Scientist: The target is a MobA-like NTP transferase domain-containing protein from Chloroflexota, with this sequence: MEASPVKESIARVAGVILAAGASTRLDGLKQLMTFRRRPLVIHSVETALEGHLDPVVVVVGPEGEAVKNALMHHPVHIVENTEPGRGQSSSVHLGLESVQDQVEAVIFLLADMPLVKPDLLKALVEQHRRSLAPVIAPFAQGKRGNPVLFDRRTFHSLREVKGDQGGRAIFSHYPVVQLEWDDSVLFDVDSEEDLRKMREME

The starting design is a 75-residue minibinder: MRRLRELARFHRNEYYDEDTDEYKTRWVLRVTIYDEDTDKILKFIDLTYTVDGDDDVDDDDVLLLLLKKFEKKVR

Folding the sequences together gives this model.
């Protein structure tokens, strides 16, 4: 037996953190609000790095200088979205374009979900290695959560996503493998009340 | 000059199909061509086979079916 398929077949899975959104309910950029004395966006970045995603890309908006400064010492690539008014899909397109030739899959992480742990990312990647499923999504309480892994078979569909329609187009056209997980995959920070809830869970 | 690496992988998985409200089994044979020096993915081909919910289907039979499809596609 000469082959060692693990060392030759381990494909890179990129992590793309979507951090171009403007805060609508919080003073300043939501991604810079702190949890455990660190900005929310930093939690997502460190989770991606600890989950061994490679490359790790952060898509920032036009007012993203503070986010870029917070990431100055992290081994990540910054992609600037100068036209975020075209909707969240424009950040997905830019992030995907920056990695698509180097990876067999991408995981999109939201900057406002700081409870997501590296173990989930590792589980998504392992399920992808074993199945090559086009879409792998975590589920809790019967609901689909985030982050979601997308195999490169779906990249052309992701590039065609517009506005908020993309998720429906992807999920209705591809097999979706479910990964049961805890409620961290459903929790995002939208308000000061959400921050208080997170701090009480400590 | 350019060195290429070809990798073939064969996997199965079960998934829930929302359109039919039932579980299905999907096999995939993926052949990927890499630039060996850069690890850049130059292209890939997926061949798939899907059945409703039953794992009485022999993996080896599906693999042979997909290999036959692959030979036809690269011609």
């Amino acid at each position: 037996m000469e082959a060692s398929p693990v060392k030759e077949s381990i494909a890179r899975v990129a992590g793309v953190i979507l951090a171009a959104g403007a805060s609508t309910r919080l003073d300043g950029l939501k991604q810079l609000m702190t949890f455990r004395r660190r900005p929310l966006v930093i939690h997502s970045v460190e989770t991606a790095l600890e989950g061994h995603l490679d490359p790790v890309v952060v898509v920032v908006g036009p007012e993203g200088e503070a986010v870029k400064n917070a990431l100055m010492h992290h081994p990540v690539h910054i992609v600037e979205n100068t036209e975020p008014g075209r909707g969240q899909s424009s950040s997905v397109h830019l992030g995907l374009e920056s990695v698509q030739d180097q990876v067999e899959a991408v995981i999109f992480l939201l900057a406002d979900m700081p409870l997501v742990k590296p173990d989930l990312l590792k589980a998504l990647v392992e399920q992808h290695r074993r199945s090559l499923a086009p879409v792998i999504a975590p589920f809790a309480q019967g609901k689909r959560g985030n982050p979601v892994l997308f195999d490169r078979r779906t990249f052309h569909s992701l590039r065609e996503v517009k506005g908020d329609q993309g998720g429906r187009a992807i999920f209705s056209h591809y097999p979706v493998v479910q990964l049961e997980w805890d409620d961290s995959v459903l929790f995002d920070v939208d308000s000061e009340e959400d921050l208080r809830k997170m701090r009480e869970m400590e | 000059m350019r060195r290429l690496r070809e990798l073939a992988r064969f996997h199965r998985n079960e998934y829930y199909d929302e359109d039919t409200d039932e579980y299905k089994t999907r096999w995939v044979l993926r052949v990927t061509i890499y630039d060996e020096d850069t690890d850049k993915i130059l292209k890939f081909i997926d061949l798939t086979y899907t059945v409703d919910g039953d794992d009485d289907v022999d993996d080896d039979d599906v693999l042979l079916l997909l290999l036959k499809k692959f030979e036809k596609k690269v011609r």

Where do they meet?

Colleague: Every structure here is predicted, and every verdict on binding is computed from those structures, not measured. Three binder strands lie across a patch where the target's nonpolar Leu132, Pro134 and Pro175 sit near its acidic Glu104 and Asp151 and its basic Arg152 and Arg153.

The binder's Arg9, Thr32 and Tyr34 converge on target Glu104. Binder His11 hydrogen-bonds to the target backbone at Arg129 and Arg130, and binder Ile41, in a loop, shares a backbone hydrogen bond with target Asp101.

Scientist: What happens if the binder has lysine in place of Arg30 and leucine in place of Lys40?

Colleague: The modelled interface deteriorates sharply. Arg30, on the second strand, rests against target Leu132 and forms a salt bridge with target Asp151, while the loop residue Lys40 only grazes target Asp101. The variant cannot be placed reliably. Lysine keeps the charge but lacks arginine's broad, flat hydrogen-bonding group, a plausible cause, though neither mutation is isolated.

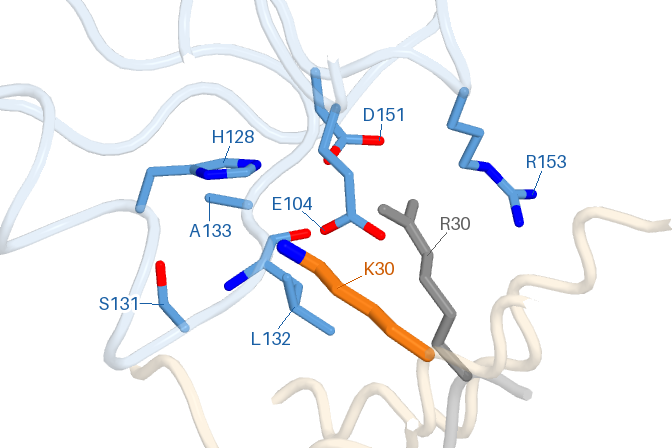
Lysine (orange) in place of Arg30 (gray), with target residues in blue, including Glu104, Leu132 and Asp151. Only one of the repeated predictions is pictured each time, with dashes for its possible hydrogen bonds; the description keeps to bonds found in a majority of the models.

Scientist: And arginine in place of Thr32, with leucine in place of Phe44?

Colleague: Predicted affinity decreases greatly. Thr32, on the second strand, hydrogen-bonds to target Glu104, and Phe44, on the third, lies against target Arg152 and Arg153. No dependable pose emerges afterward. Arginine may be too long for that spot, or leucine a poor substitute for a ring beside arginines.

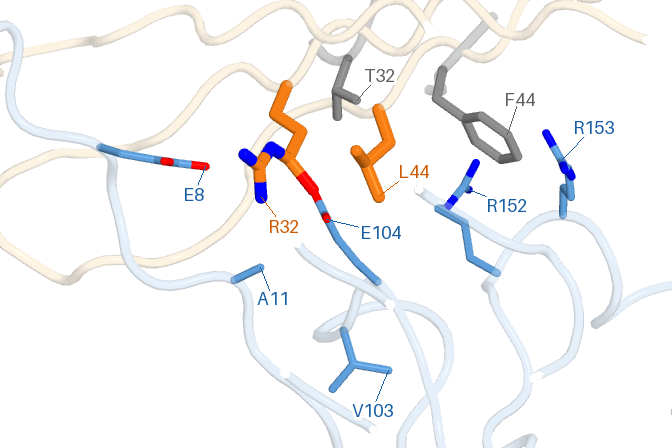
Arginine in place of Thr32 and leucine in place of Phe44, with target Glu104, Arg152 and Arg153.

Scientist: What about glycine in place of the binder's Arg12?

Colleague: This variant is superior by the score and becomes the best design so far. Arg12, on the first strand, only brushes target Arg130, and glycine has no lasting contact. The binder shifts, however: its Asn13 leaves target Ser131 for Ala133 and Pro175, and its Arg26 hydrogen-bonds to the backbone of target His173, although its Glu18 loses a salt bridge with target Arg144. Glycine's flexibility may let the strand settle differently.

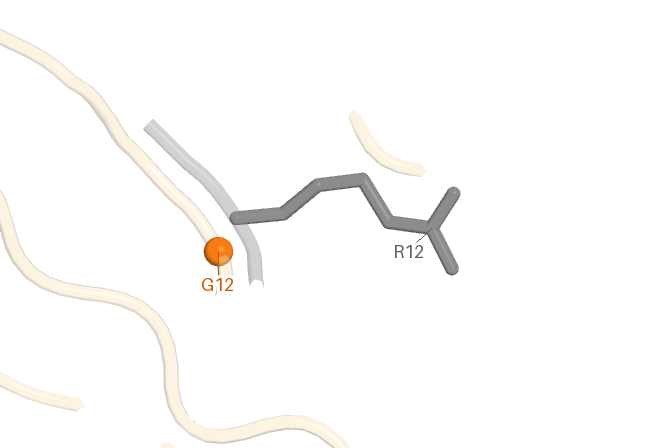
Glycine in place of binder Arg12, with no target residue near enough to draw.

Scientist: Keeping Gly12, what follows from alanine in place of Arg9 and asparagine in place of His11?

Colleague: A large decrease in predicted affinity. On the first strand, Arg9 pairs with target Glu104 and leans on target Leu132; alanine loses the salt bridge and scarcely reaches the leucine. In the shifted pose, Asn11 still hydrogen-bonds to the target backbone, as histidine does. That makes losing Arg9 the likelier cause, without proving it.

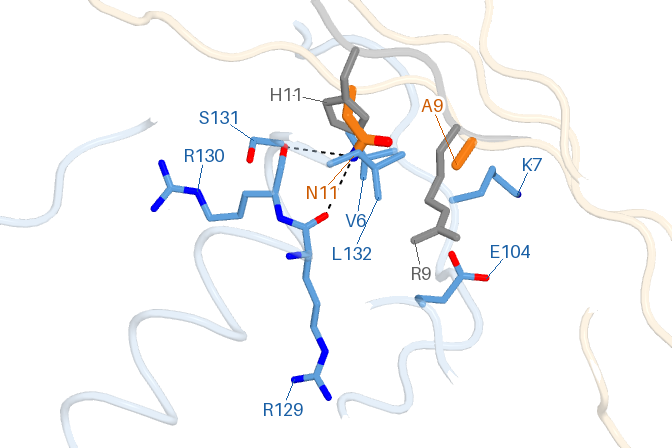
Alanine in place of Arg9 and asparagine in place of His11, with target Glu104, Arg129, Arg130 and Leu132.

Scientist: How does phenylalanine in place of Ile45 fare?

Colleague: It is far inferior by the score. Neither side chain at this third-strand position keeps contact with the target, yet the pose moves. Binder Arg26 loses target His173 and Pro175, and binder Phe44 loses target Val103. The effect appears indirect, perhaps through the binder's own packing.

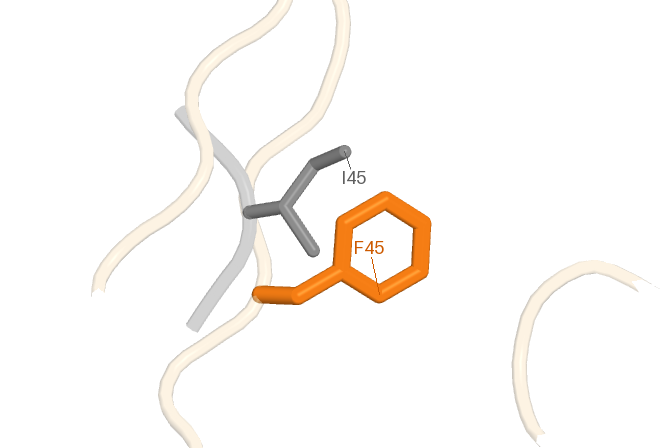
Phenylalanine in place of Ile45, with no target residue within drawing range.

Scientist: Suppose we have glutamine in place of Arg9 and arginine in place of Tyr15?

Colleague: The modelled interface deteriorates badly, leaving no trustworthy pose. Neutral glutamine cannot reproduce Arg9's salt bridge with target Glu104, and farther along the first strand, arginine removes the ring that rests on target Pro175. Either loss could be responsible.

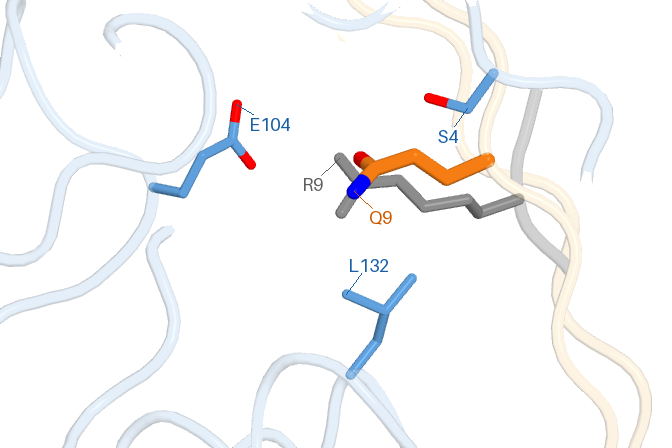
Glutamine in place of Arg9, with target Ser4, Glu104 and Leu132.

Scientist: What about valine in place of Asn13 and aspartate in place of Val28?

Colleague: Predicted affinity decreases steeply. Val13 retains asparagine's contact with target Ala133 but not with Pro175. On the second strand, Asp28 trades valine's packing against target Leu132 and Arg153 for a salt bridge with that arginine. The binder shifts, and its Arg26 leaves target His173 and nears the like-charged target Arg153. The new ion pair apparently fails to repay these costs.

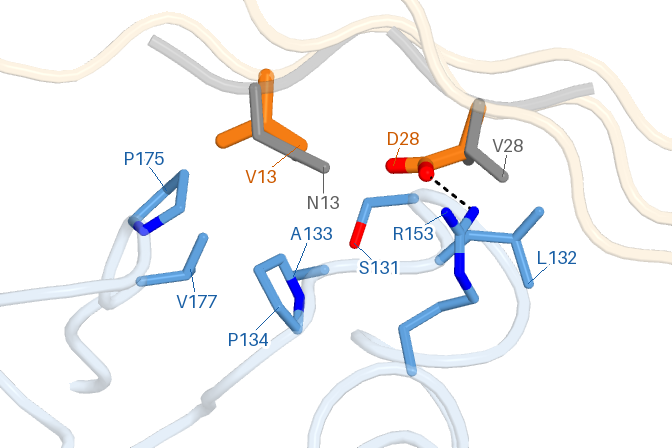
Valine in place of Asn13 and aspartate in place of Val28, with target Leu132, Ala133, Arg153 and Pro175.

Scientist: And glutamate in place of Asp46?

Colleague: By the score, it is much inferior. Asp46, on the third strand, lies against target Arg153. Glutamate forms a salt bridge there but also approaches the negative target Asp151, and the pose shifts, stripping binder Asn13 of its packing. Repulsion alone is an incomplete explanation, since aspartate has the same charged neighbours in the starting design.

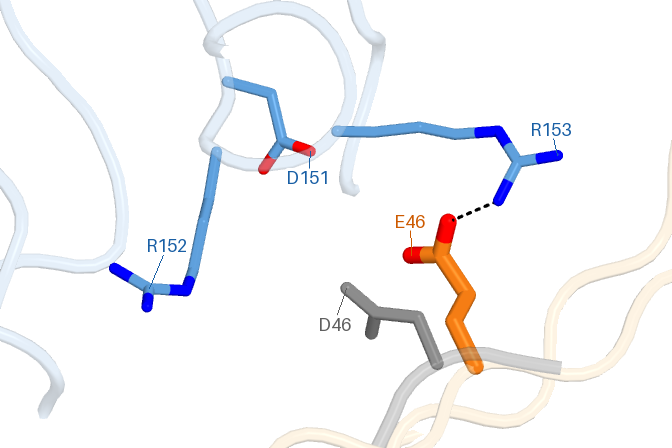
Glutamate in place of Asp46, with target Asp151, Arg152 and Arg153.

Scientist: What does glutamate in place of Arg30 do?

Colleague: The modelled interface deteriorates severely. In the best design so far, Arg30 bridges target Glu104 and Asp151 while touching target Leu132 and Arg152. With glutamate, the binder finds no convincing position. Putting a negative charge between two acids probably turns attraction into repulsion.

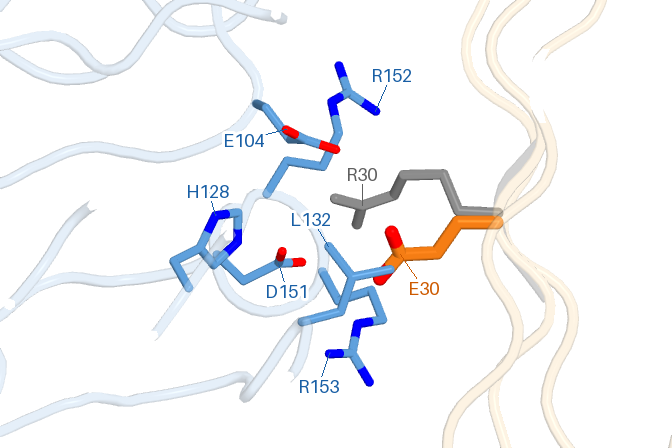
Glutamate in place of Arg30, with target Glu104, Leu132 and Asp151.

Scientist: And leucine in place of Arg30, together with methionine in place of Phe44?

Colleague: Predicted affinity decreases by a wide margin, and the pose is too uncertain to read. Leucine can make neither of Arg30's salt bridges, while methionine replaces the ring lying against target Val103, Glu104 and Arg152. Nonpolar bulk seems insufficient at position 30, though the second mutation may contribute.

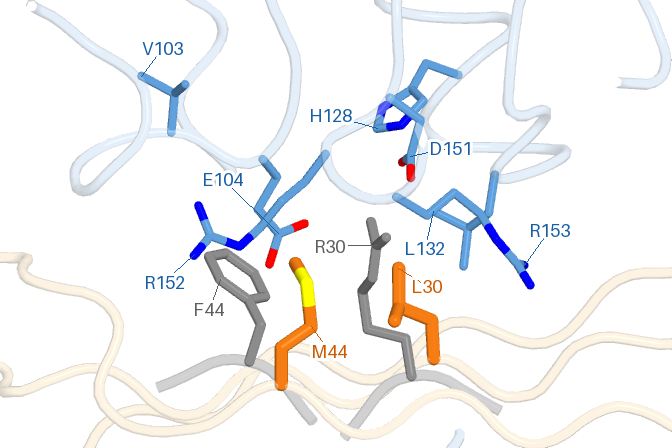
Leucine in place of Arg30 and methionine in place of Phe44, with target Val103, Glu104, Asp151 and Arg152.

Scientist: How about histidine in place of Tyr15?

Colleague: That variant is inferior by the score. Both rings sit against target Pro175, and binder Asn13 even gains a hydrogen bond to target Arg153, so the contacts do not explain the decline. Tyrosine's larger face may simply suit proline better.

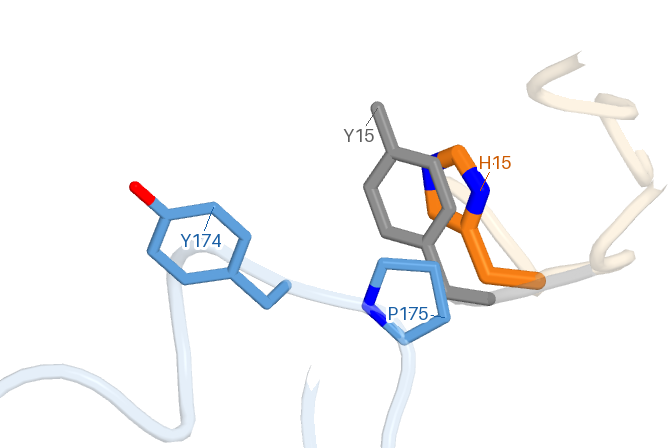
Histidine in place of Tyr15, with target Tyr174 and Pro175.

Scientist: What comes of valine in place of Asp46?

Colleague: A large deterioration of the modelled interface. Aspartate offers a negative charge beside target Arg153; valine offers none, and no reliable pose remains. Since glutamate also fares poorly, both charge and short reach may matter here.

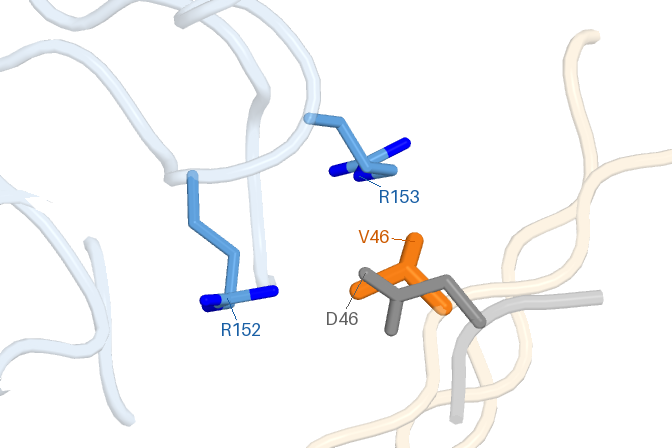
Valine in place of Asp46, with target Arg152 and Arg153.

Scientist: What about phenylalanine in place of Asn13 and glycine in place of Asp39?

Colleague: Predicted affinity increases, and both mutations join Gly12 in the best design so far. Phe13 keeps asparagine's contacts with target Ala133 and Pro175 and adds Ser131, Pro134 and Val177. Loop position 39 stays peripheral, skimming target Ser9 before and target Val6 and Ile10 after. As the pose adjusts, binder Tyr34 gains target Ile10, while binder Val28 loses target Leu132 and Arg153. Covering a largely nonpolar patch with a ring plausibly helps, but so might a more flexible loop.

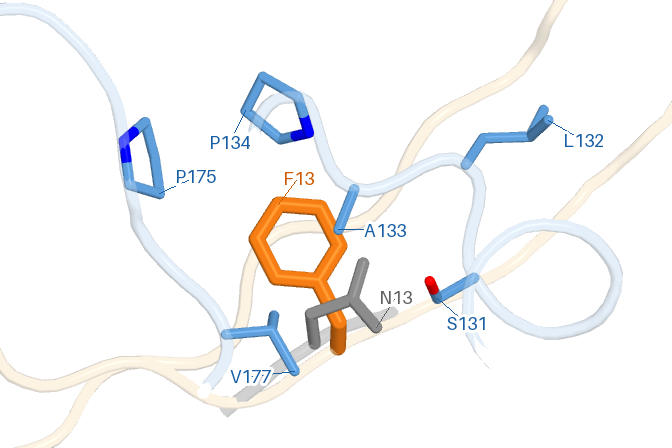
Phenylalanine in place of Asn13, with target Ser131, Ala133, Pro134, Pro175 and Val177.

Scientist: From there, what about histidine in place of Phe13 and isoleucine in place of Gly53?

Colleague: The modelled interface improves, so both are carried forward. His13 keeps phenylalanine's packing, except against target Pro175, and adds a hydrogen bond to the backbone of target Ser131. Loop position 53 has no persistent target contact either way. The binder shifts, bringing its Arg5 onto target Ile10 and its Leu7 onto target Glu8, while its Phe44 leaves target Arg153. A ring that also hydrogen-bonds may suit this spot, although Ile53 could act indirectly.

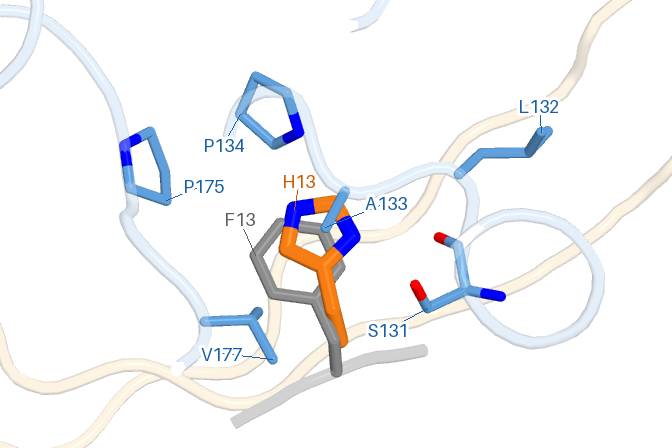
Histidine in place of Phe13, with target Ser131, Ala133, Pro134 and Val177.

Scientist: And glutamine in place of Tyr34, with leucine in place of Phe44?

Colleague: This is far inferior by the score. Tyr34, on the second strand, touches target Ile10, Ala11 and Glu104 and hydrogen-bonds to that glutamate. Glutamine keeps only the isoleucine contact, and binder Thr32 also loses its hydrogen bond to target Glu104. Leu44 still meets target Arg152, as phenylalanine does, which points toward the tyrosine without clearing the leucine.

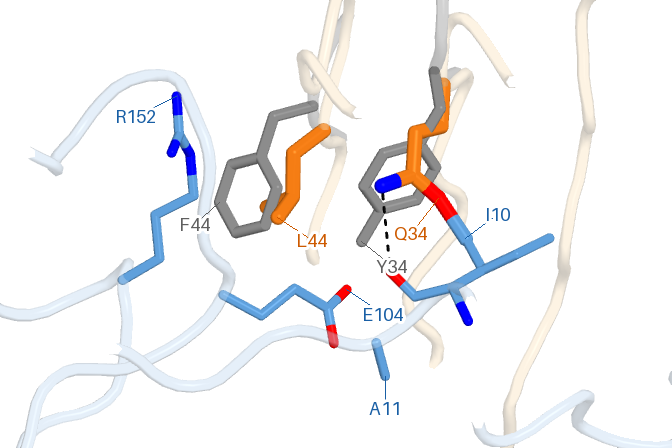
Glutamine in place of Tyr34 and leucine in place of Phe44, with target Ile10, Ala11, Glu104 and Arg152.

Scientist: Which design is best overall?

Colleague: The one carrying Gly12, His13, Gly39 and Ile53. It is far superior to the start by the score, with a confidently predicted interface. Its sequence is: MRRLRELARFHGHEYYDEDTDEYKTRWVLRVTIYDEDTGKILKFIDLTYTVDIDDDVDDDDVLLLLLKKFEKKVR

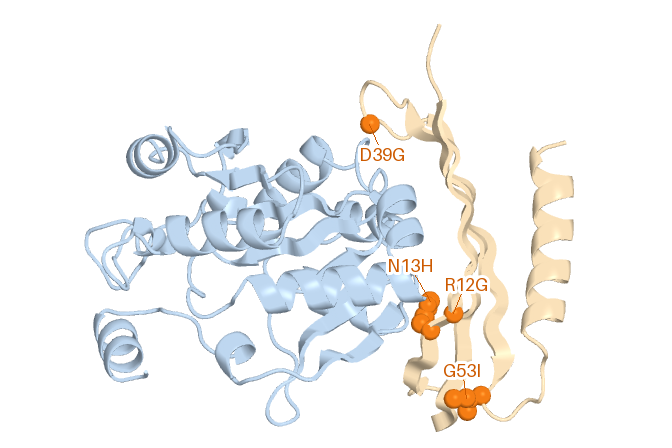
The final complex, with the target pale blue, the binder pale orange and side chains that differ from the start as orange spheres.

Scientist: So what does this target want from a binder?

Colleague: The predictions favor positive charges and hydrogen-bond donors around target Glu104: the binder's Arg9, Thr32, Tyr34 and especially Arg30, which also reaches target Asp151. They favor a short acid at binder position 46 beside target Arg153, and tyrosine at 15 against target Pro175. The best design also holds the target backbone through His11, His13 and Ile41, and packs with Val28 and Phe44. Glycine is favored over arginine at binder position 12, while the evidence for positions 9, 13, 28, 32, 34 and 44 comes only from paired mutations.

The predictions argue against reversing the charge at binder position 30, lengthening or neutralizing Asp46, and putting phenylalanine at 45, even though that side chain has no steady contact with the target.